The binder covers a patch of an acylphosphatase from a Chloroflexota bacterium, made up of two helices and their neighboring loops. It is an antibody Fv with a heavy and a light chain, and numbering runs sequentially along each chain shown.

Target sequence: MKIVSILINGKVQGVGFRAFVLGCANSRGLIGWVKNLRDGRVNIVAGGSEHDLDVFLAAVKSGPPGSKVNHIIVDEVQYDERLNNGLQNFVVVGR

Starting design: VH: EVQLQQSGPELVQPGASVKISCKTSGYDFTNIYIHWVKQSHGKSLEWIGGIFTADGSTSYKQSFKDKATLTVDKSSSTAYMELNSLTSEDSAVYYCATLPVDYWGQGTLVTVSA VL: DILLTQSPAILSVSPGERVSFSCRASQSADYYIHWFQQRINGSPRLLIEYAKYLVSGIPSRFSGSGSGTDFTLTINSVESEDIADYYCQQLESGIATFGSGTKLEIK

Predicted structure:
């Protein structure tokens, strides 16, 4: 299982972006989480197969109506506290 | 199993309105995008517009802005498209479909006849 | 608005032949092109998403390629059940445009 951390910059808050990400992740059986950052970015951590993560990333970059994705930073990570503590689904974190 | 069940065929007169329903089942309706597609007989697919179920926000192809009105009813997990001021050019099969996961309704035939 | 031009309008091939469908965008679509099959009396069915990813449950004889303005759907060995219309679609930020379509006929 591969784990990626994704930081997304653009018009990505207040446009249904986290709900869109949740739908994309669930359609691929990915585990992880998505949250809004205070600086206006969105942070995603997702775990799954390389193939499923590739499709997921393409979908996230496309975004829902009213959004605009300007920049995406994707890093492969070896550890995430939620996933390493047994998270088995994909969740929206915070408000 | 996910299903998008559309309302049945409509035979209407010019100048009338029609409201097509698209009921979802087996899929979480609360935060999805429903879009609508027109297919005239013997012609390609034409995107009409879409609606985000969480807040009812809409996007329309410019040519449909004065023709179509998209709404949702979250309590019944149903999306609607109303077509107004019908002419023979509106005779087509109309589909609803979901995003981000791609599910399609069976289509609704609308026939506008004098 | 992006325009998707599919060519040719009709492909007529024998069973077992390799066939390719072309979709050209009037401006860059990056990789946000999807391919749909529509059999007679059927709803569209997604085959390929994001230019090259085969959808689960779709036969492996289907494949997709391309980026930018030129995209191709390929059926490696055509079967009789593949008689259908094929559409490319650009989908970005929830706004979609469909190509003109290509009809596949079997000789």
């Amino acid at each position: 299982m591969k784990i990626v951390s994704i930081l997304i910059n653009g018009k990505v808050q207040g446009v249904g972006f986290r709900a869109f990400v949740l739908g994309c992740a669930n359609s691929r059986g990915l585990i992880g989480w998505v949250k809004n950052l205070r600086d206006g970015r969105v942070n995603i951590v997702a775990g799954g197969s390389e193939h499923d993560l590739d499709v997921f990333l393409a979908a996230v970059k496309s975004g829902p109506p009213g959004s605009k994705v300007n920049h995406i930073i994707v890093d492969e990570v070896q550890y995430d506290e939620r996933l390493n503590n047994g998270l088995q689904n994909f969740v929206v974190v915070g408000r | 199993e996910v299903q998008l069940q559309q309302s049945g065929p409509e035979l209407v007169q010019p100048g009338a309105s029609v409201k097509i329903s698209c009921k979802t089942s087996g899929y979480d309706f609360t935060n999805i995008y429903i879009h609508w597609v027109k297919q005239s007989h013997g012609k390609s697919l034409e995107w009409i517009g879409g609606i985000f179920t969480a807040d009812g926000s809409t996007s329309y192809k410019q040519s449909f802005k004065d023709k179509a009105t998209l709404t949702v009813d979250k309590s019944s997990s149903t999306a609607y498209m109303e077509l107004n001021s019908l002419t023979s050019e509106d005779s087509a099969v109309y589909y609803c479909a979901t995003l981000p996961v791609d599910y399609w309704g069976q289509g609704t035939l609308v026939t506008v006849s004098a | 608005d992006i325009l998707l031009t599919q060519s040719p309008a009709i492909l007529s091939v024998s069973p077992g032949e390799r066939v390719s469908f072309s979709c050209r965008a009037s401006q860059s679509a990056d990789y946000y092109i999807h391919w749909f099959q529509q059999r007679i009396n059927g709803s569209p069915r997604l085959l390929i998403e994001y230019a090259k990813y085969l959808v689960s449950g779709i036969p492996s004889r289907f494949s997709g390629s391309g980026s930018g303005t030129d995209f191709t759907l390929t059926i490696n060995s055509v079967e009789s059940e593949d008689i259908a219309d094929y559409y490319c679609q650009q989908l970005e930020s929830g706004i979609a445009t469909f190509g003109s379509g290509t009809k596949l006929e079997i000789k």

Nothing here is measured: the structures are predictions, and every effect on binding is a computed judgment of the modelled interface. Each candidate is built from and compared with the reference, the best design up to that point.

## Candidate 1: light 53

What happens on changing light tyrosine 53 to lysine?

The substitution is computed to be strongly unfavorable, and the reference stays. In CDR-L2, the tyrosine lies against the target's His51, Asp54 and Val55. Lysine might seem a good partner for Asp54, but the candidate has no reliably predicted binding position. A flexible, charged chain probably cannot replace the broad surface of the ring.

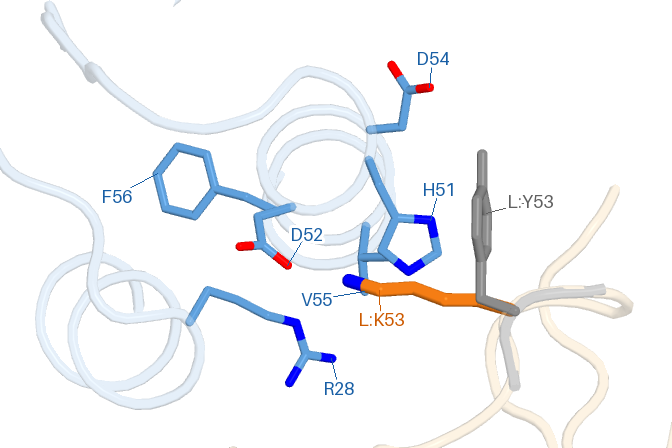
Light tyrosine 53 (gray) to lysine (orange), laid onto the reference pose, with target residues including His51, Asp54 and Val55 in blue. Dashes in these pictures mark polar contacts in a single prediction; the discussion ignores those that don't recur across predictions.

## Candidate 2: heavy 52 and light 53

How does heavy phenylalanine 52 to isoleucine fare alongside light tyrosine 53 to arginine?

The pair is computed to be strongly unfavorable and is dropped. Heavy Phe52, in CDR-H2, rests on the target's Gly16, where the absence of a side chain lets a flat ring approach the backbone. With both rings gone, the complex cannot be placed with confidence. Another positive charge at light 53 could explain this alone, so the isoleucine's effect is unknown.

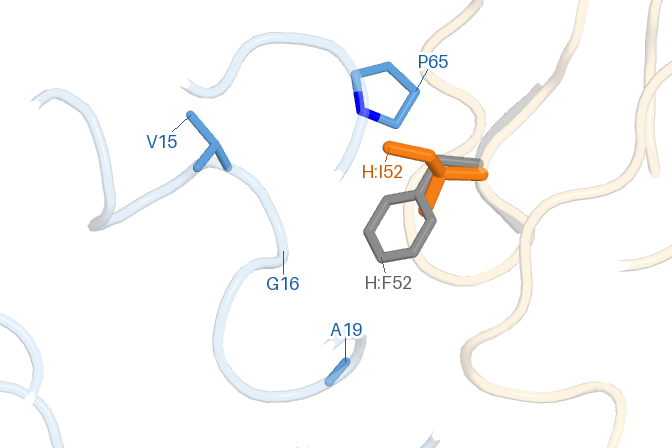
Heavy phenylalanine 52 to isoleucine, laid onto the reference pose, near target Val15, Gly16, Ala19 and Pro65.

## Candidate 3: heavy 33 and light 32

What follows from heavy tyrosine 33 to lysine with light tyrosine 32 to arginine?

This candidate is computed to be strongly unfavorable and is set aside. Heavy Tyr33 in CDR-H1 meets the target's Pro65, while light Tyr32 in CDR-L1 covers its Lys61 and Ser62. No dependable arrangement is predicted for the replacements. Lysine may be a poor partner for proline, and arginine may repel Lys61, but their effects cannot be separated.

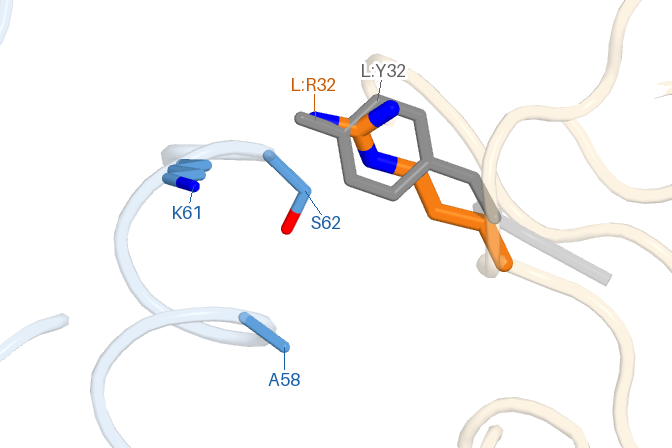
Light tyrosine 32 to arginine, beside target Ala58, Lys61 and Ser62.

## Candidate 4: light 30

What does light aspartate 30 to threonine do?

It is computed to be neutral, leaving the reference in place. Neither side chain at this CDR-L1 position keeps a steady contact with the target. Although the target's Lys61 is nearby, this design does not appear to depend on the negative charge.

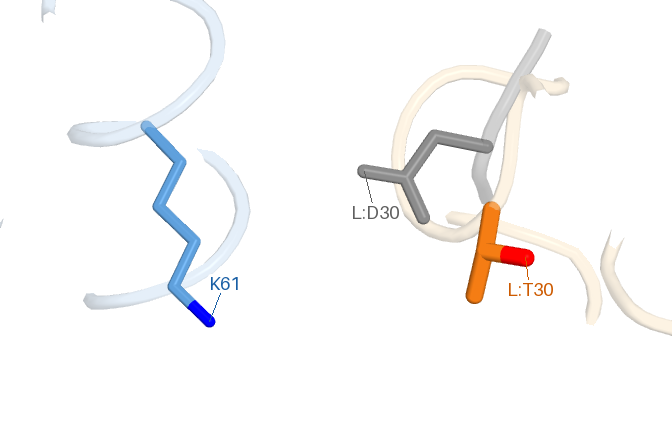
Light aspartate 30 to threonine, with target Lys61.

## Candidate 5: heavy 54 and 55

What is the effect of heavy alanine 54 to histidine together with heavy aspartate 55 to asparagine?

The combination is computed to be favorable and becomes the reference. Neither original CDR-H2 residue holds a steady target contact. Now histidine reaches the target's Ala19, and asparagine grazes its Val15 and Gly16. Heavy Phe52 also gains the target's Phe20, and heavy Pro100 its Ser27. A longer reach and the removal of a charge beside nonpolar surface may both help, though neither is tested alone.

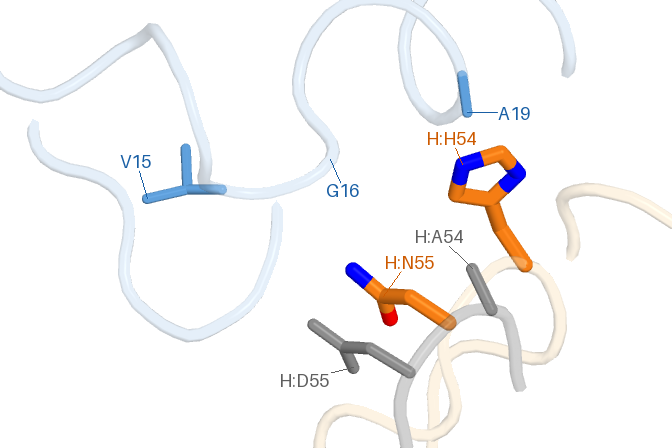
Heavy alanine 54 to histidine and aspartate 55 to asparagine, near target Val15, Gly16 and Ala19.

## Candidate 6: heavy 101

How does the interface respond to heavy valine 101 to leucine?

The result is computed to be unfavorable, so valine stays. Both side chains touch the target's Ser27 from CDR-H3. With leucine, heavy Tyr33 picks up the target's Phe20 and Pro64, but heavy Pro100 leaves Ser27, and a hydrogen bond from light Ser93 to the target's Ser62 is lost. The longer side chain may shift how the Fv sits.

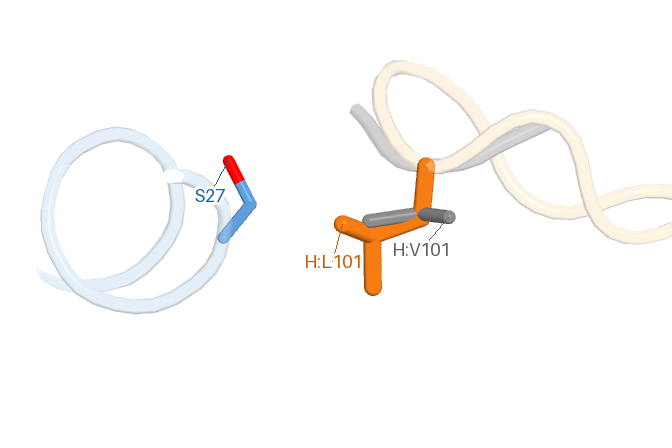
Heavy valine 101 to leucine, beside target Ser27.

## Candidate 7: heavy 100

What comes of heavy proline 100 to aspartate?

The change is computed to be strongly unfavorable and is not kept. Proline sits against the target's Ser27, near Gly23 and Cys24, whereas the aspartate candidate has no trustworthy docked structure. The substitution probably loosens CDR-H3 and brings a charge against a helix face with no obvious partner for it.

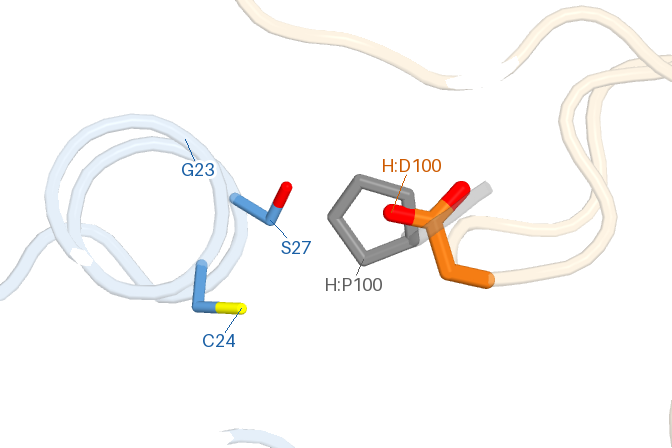
Heavy proline 100 to aspartate, with target Gly23, Cys24 and Ser27.

## Candidate 8: heavy 31 and 33

How do heavy asparagine 31 to valine and heavy tyrosine 33 to phenylalanine work together?

Together they are computed to be favorable, and both carry forward. In CDR-H1, asparagine touches the target's Ala19, while valine extends that contact to Leu22 and Gly23. Phenylalanine keeps Pro65 and adds Phe20. Less polar side chains plausibly suit this hydrophobic surface, though the credit cannot be divided. The gain comes despite lost contacts from heavy Pro100 to Ser27, light Tyr32 to Lys61, and the light Ser93 backbone to Ser62.

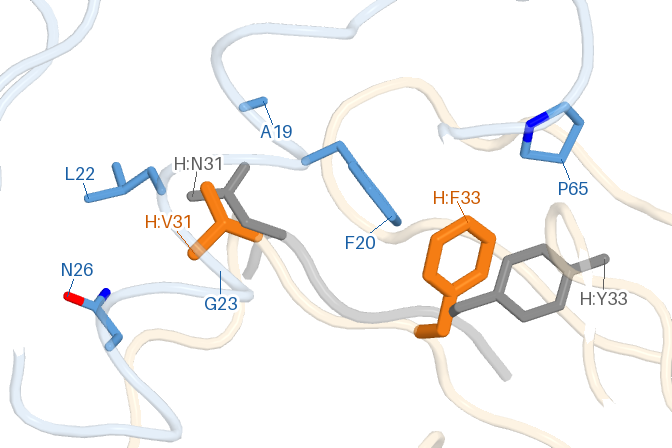
Heavy asparagine 31 to valine and tyrosine 33 to phenylalanine, near target Ala19, Phe20, Leu22, Gly23 and Pro65.

## Candidate 9: heavy 31

What about heavy valine 31 to tyrosine?

This is computed to be neutral, and the reference keeps valine. Tyrosine retains the target's Ala19 and Leu22 but gives up Gly23. Meanwhile, heavy Pro100 regains Ser27, and light Ser93 recovers its backbone hydrogen bond with Ser62. The position seems to accept either size of side chain if it offers nonpolar surface.

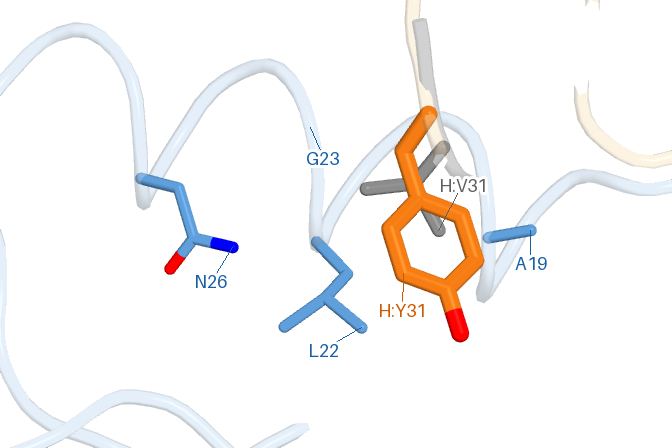
Heavy valine 31 to tyrosine, near target Ala19, Leu22, Gly23 and Asn26.

## Candidate 10: light 30 and 94

Where does light aspartate 30 to serine lead when combined with light glycine 94 to threonine?

The outcome is computed to be neutral, and neither is adopted. Light 30 still has no steady contact. In CDR-L3, threonine settles on the target's Pro65, which glycine only brushes. Heavy Phe52 gains Pro64, heavy Ser57 gains Pro65, and light Ser93 forms a hydrogen bond to the target's Gly63 backbone. These added contacts bring no clear improvement in predicted binding.

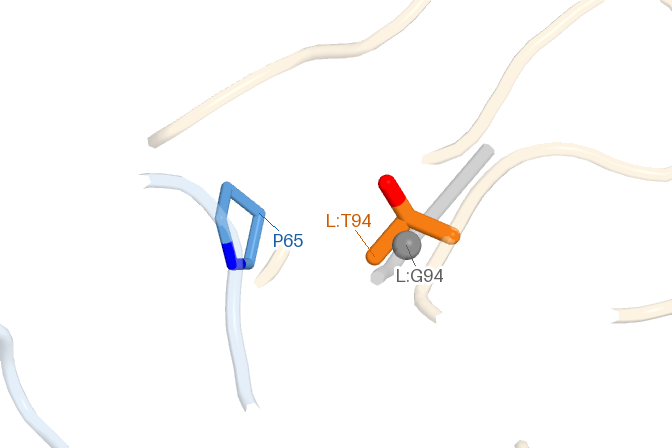
Light glycine 94 to threonine, beside target Pro65.

## Candidate 11: light 31 and 93

What results from light tyrosine 31 to tryptophan plus light serine 93 to isoleucine?

The candidate is computed to be unfavorable and is discarded. Light Tyr31 rests on the target's Ala58, but tryptophan finds no lasting contact. Isoleucine touches the target's Ser62 yet lacks the hydroxyl with which serine bonds to that backbone. Heavy Phe33 also loses Phe20, although heavy Phe52 and Ser57 gain Pro64 and Pro65, respectively. Either substitution could be responsible.

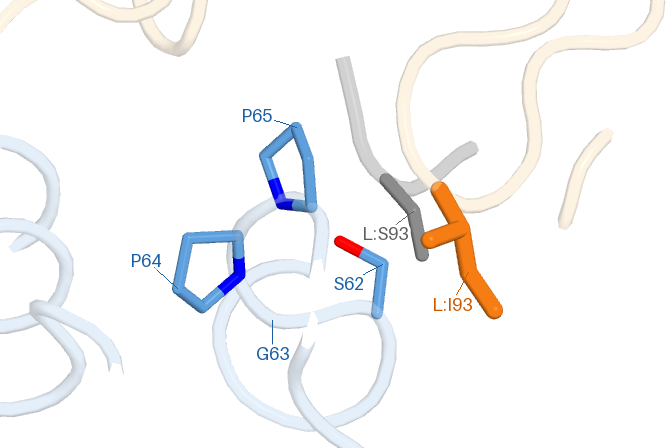
Light serine 93 to isoleucine, near target Ser62, Gly63, Pro64 and Pro65.

## Candidate 12: light 32

How does light tyrosine 32 to phenylalanine compare?

It is computed to be favorable, giving a new reference. The ring keeps the target's Ser62 and reaches Lys61 again. That lysine also forms a salt bridge with light Asp30 and touches light Tyr31, while light Ser93 regains its backbone bond with Ser62. Removing the hydroxyl may let CDR-L1 settle closer to the end of the helix.

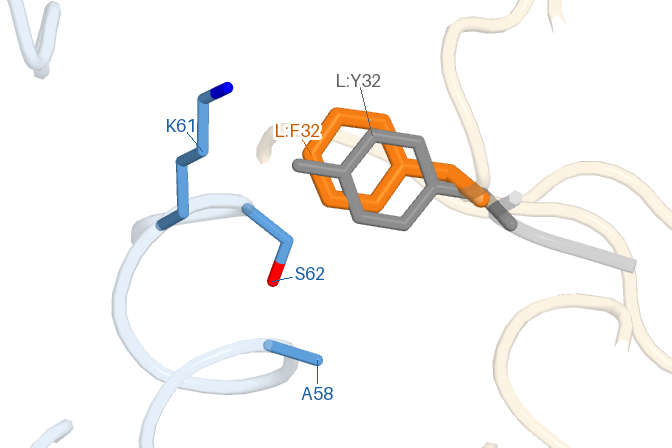
Light tyrosine 32 to phenylalanine, beside target Ala58, Lys61 and Ser62.

## Candidate 13: heavy 33 and light 53

What does heavy phenylalanine 33 to histidine do in company with light tyrosine 53 to isoleucine?

The two are computed to be unfavorable, so both original rings remain. Histidine keeps the target's Phe20 and Pro65 but misses Pro64, which phenylalanine touches in the current reference. Isoleucine keeps His51 and Val55 but misses Asp54. Each smaller side chain covers less of its patch, which may explain the decline without showing which matters more.

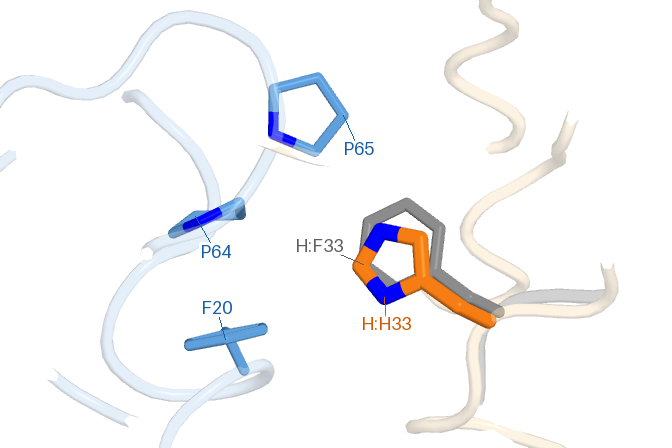
Heavy phenylalanine 33 to histidine, near target Phe20, Pro64 and Pro65.

## Candidate 14: heavy 32

What happens with heavy isoleucine 32 to leucine?

The substitution is computed to be favorable and joins the reference. Neither residue steadily touches the target. Elsewhere, heavy Phe52 gains the target's Pro65, and heavy Pro100 gains Gly23 and Cys24. Heavy Tyr27, Val31 and Phe33 lose Ser27, Ala19 and Phe20, respectively. An adjustment of CDR-H1 is plausible, but this exchange of contacts does not clearly explain the gain.

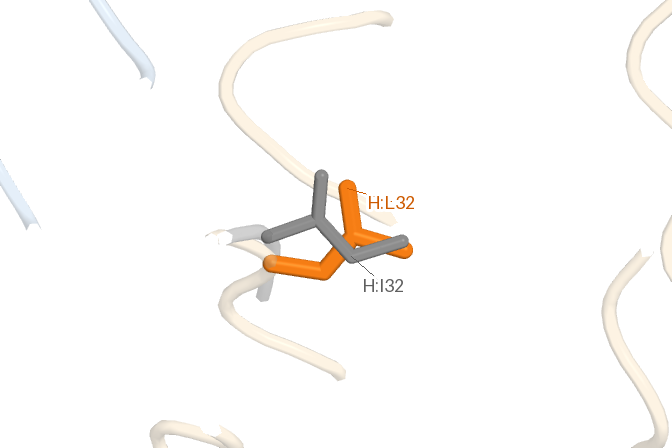
Heavy isoleucine 32 to leucine, with no target residue near enough to draw.

## Candidate 15: light 50 and 94

How does light tyrosine 50 to tryptophan fare with light glycine 94 to isoleucine?

This pairing is computed to be strongly unfavorable, and the reference stands. Light Tyr50 in CDR-L2 spans the target's Val55, Ala58 and Ala59, while tryptophan trades Val55 for Ser62. Isoleucine presses on Pro65, where glycine skims Gly63 through Pro65. Heavy Phe52 loses Pro64 and Pro65, and light Phe32 loses Lys61, although heavy Phe33 gains Phe20 and Pro64 and heavy Tyr27 bonds to the target's Ser27 backbone. The added bulk may displace neighbors, but neither substitution is isolated.

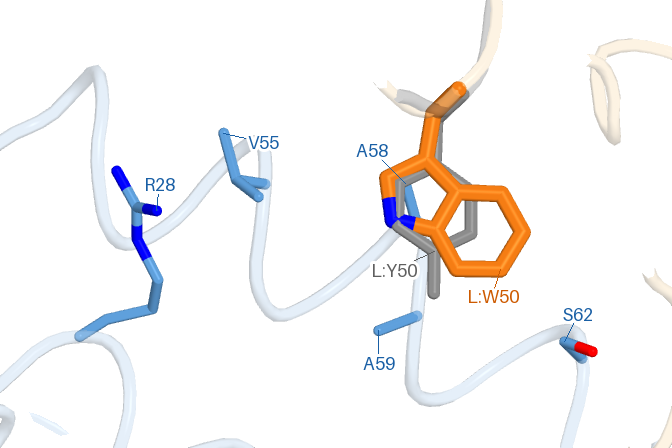
Light tyrosine 50 to tryptophan, near target Arg28, Val55, Ala58, Ala59 and Ser62.

## What this target wants

Candidate 14 is the best overall, with a confidently modelled interface and far better predicted binding than the start. It carries heavy Val31, Leu32, Phe33, His54 and Asn55, and light Phe32.

Final design: VH: EVQLQQSGPELVQPGASVKISCKTSGYDFTVLFIHWVKQSHGKSLEWIGGIFTHNGSTSYKQSFKDKATLTVDKSSSTAYMELNSLTSEDSAVYYCATLPVDYWGQGTLVTVSA VL: DILLTQSPAILSVSPGERVSFSCRASQSADYFIHWFQQRINGSPRLLIEYAKYLVSGIPSRFSGSGSGTDFTLTINSVESEDIADYYCQQLESGIATFGSGTKLEIK

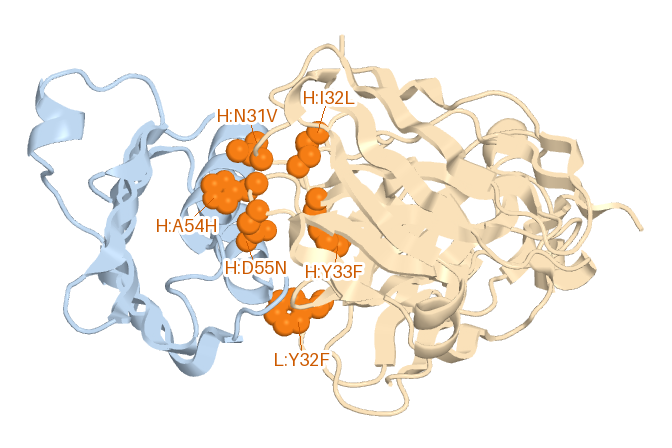
The final complex, with the target pale blue, the binder pale orange and the side chains changed from the start as orange spheres.

On the heavy chain, the predictions favor nonpolar surface at 31 against the target's Leu22 and Gly23, phenylalanine at 33 on Pro65, and compact Pro100 and Val101 near Ser27. Heavy Phe52 bridges the target's Gly16, Ala19, Phe20, Pro64 and Pro65. Beside it, His54 on Ala19 and uncharged Asn55 are favored as a pair, and heavy Leu32 helps without direct contact.

On the light chain, they favor phenylalanine at 32 over the target's Lys61 and Ser62, tyrosines at 50 and 53 along the helix around Val55, and Ser93 hydrogen bonding to the backbone of Ser62 and Ser67. Light Glu49 retains a salt bridge with the target's Arg28, though no candidate tests it.

The predictions argue against lysine at light 53, aspartate at heavy 100 and leucine at heavy 101. Paired substitutions also suggest caution with other ring-to-charge swaps and with bulkier residues at light 31, 50 and 93. Modest changes that preserve the aromatic contacts fare best in these models.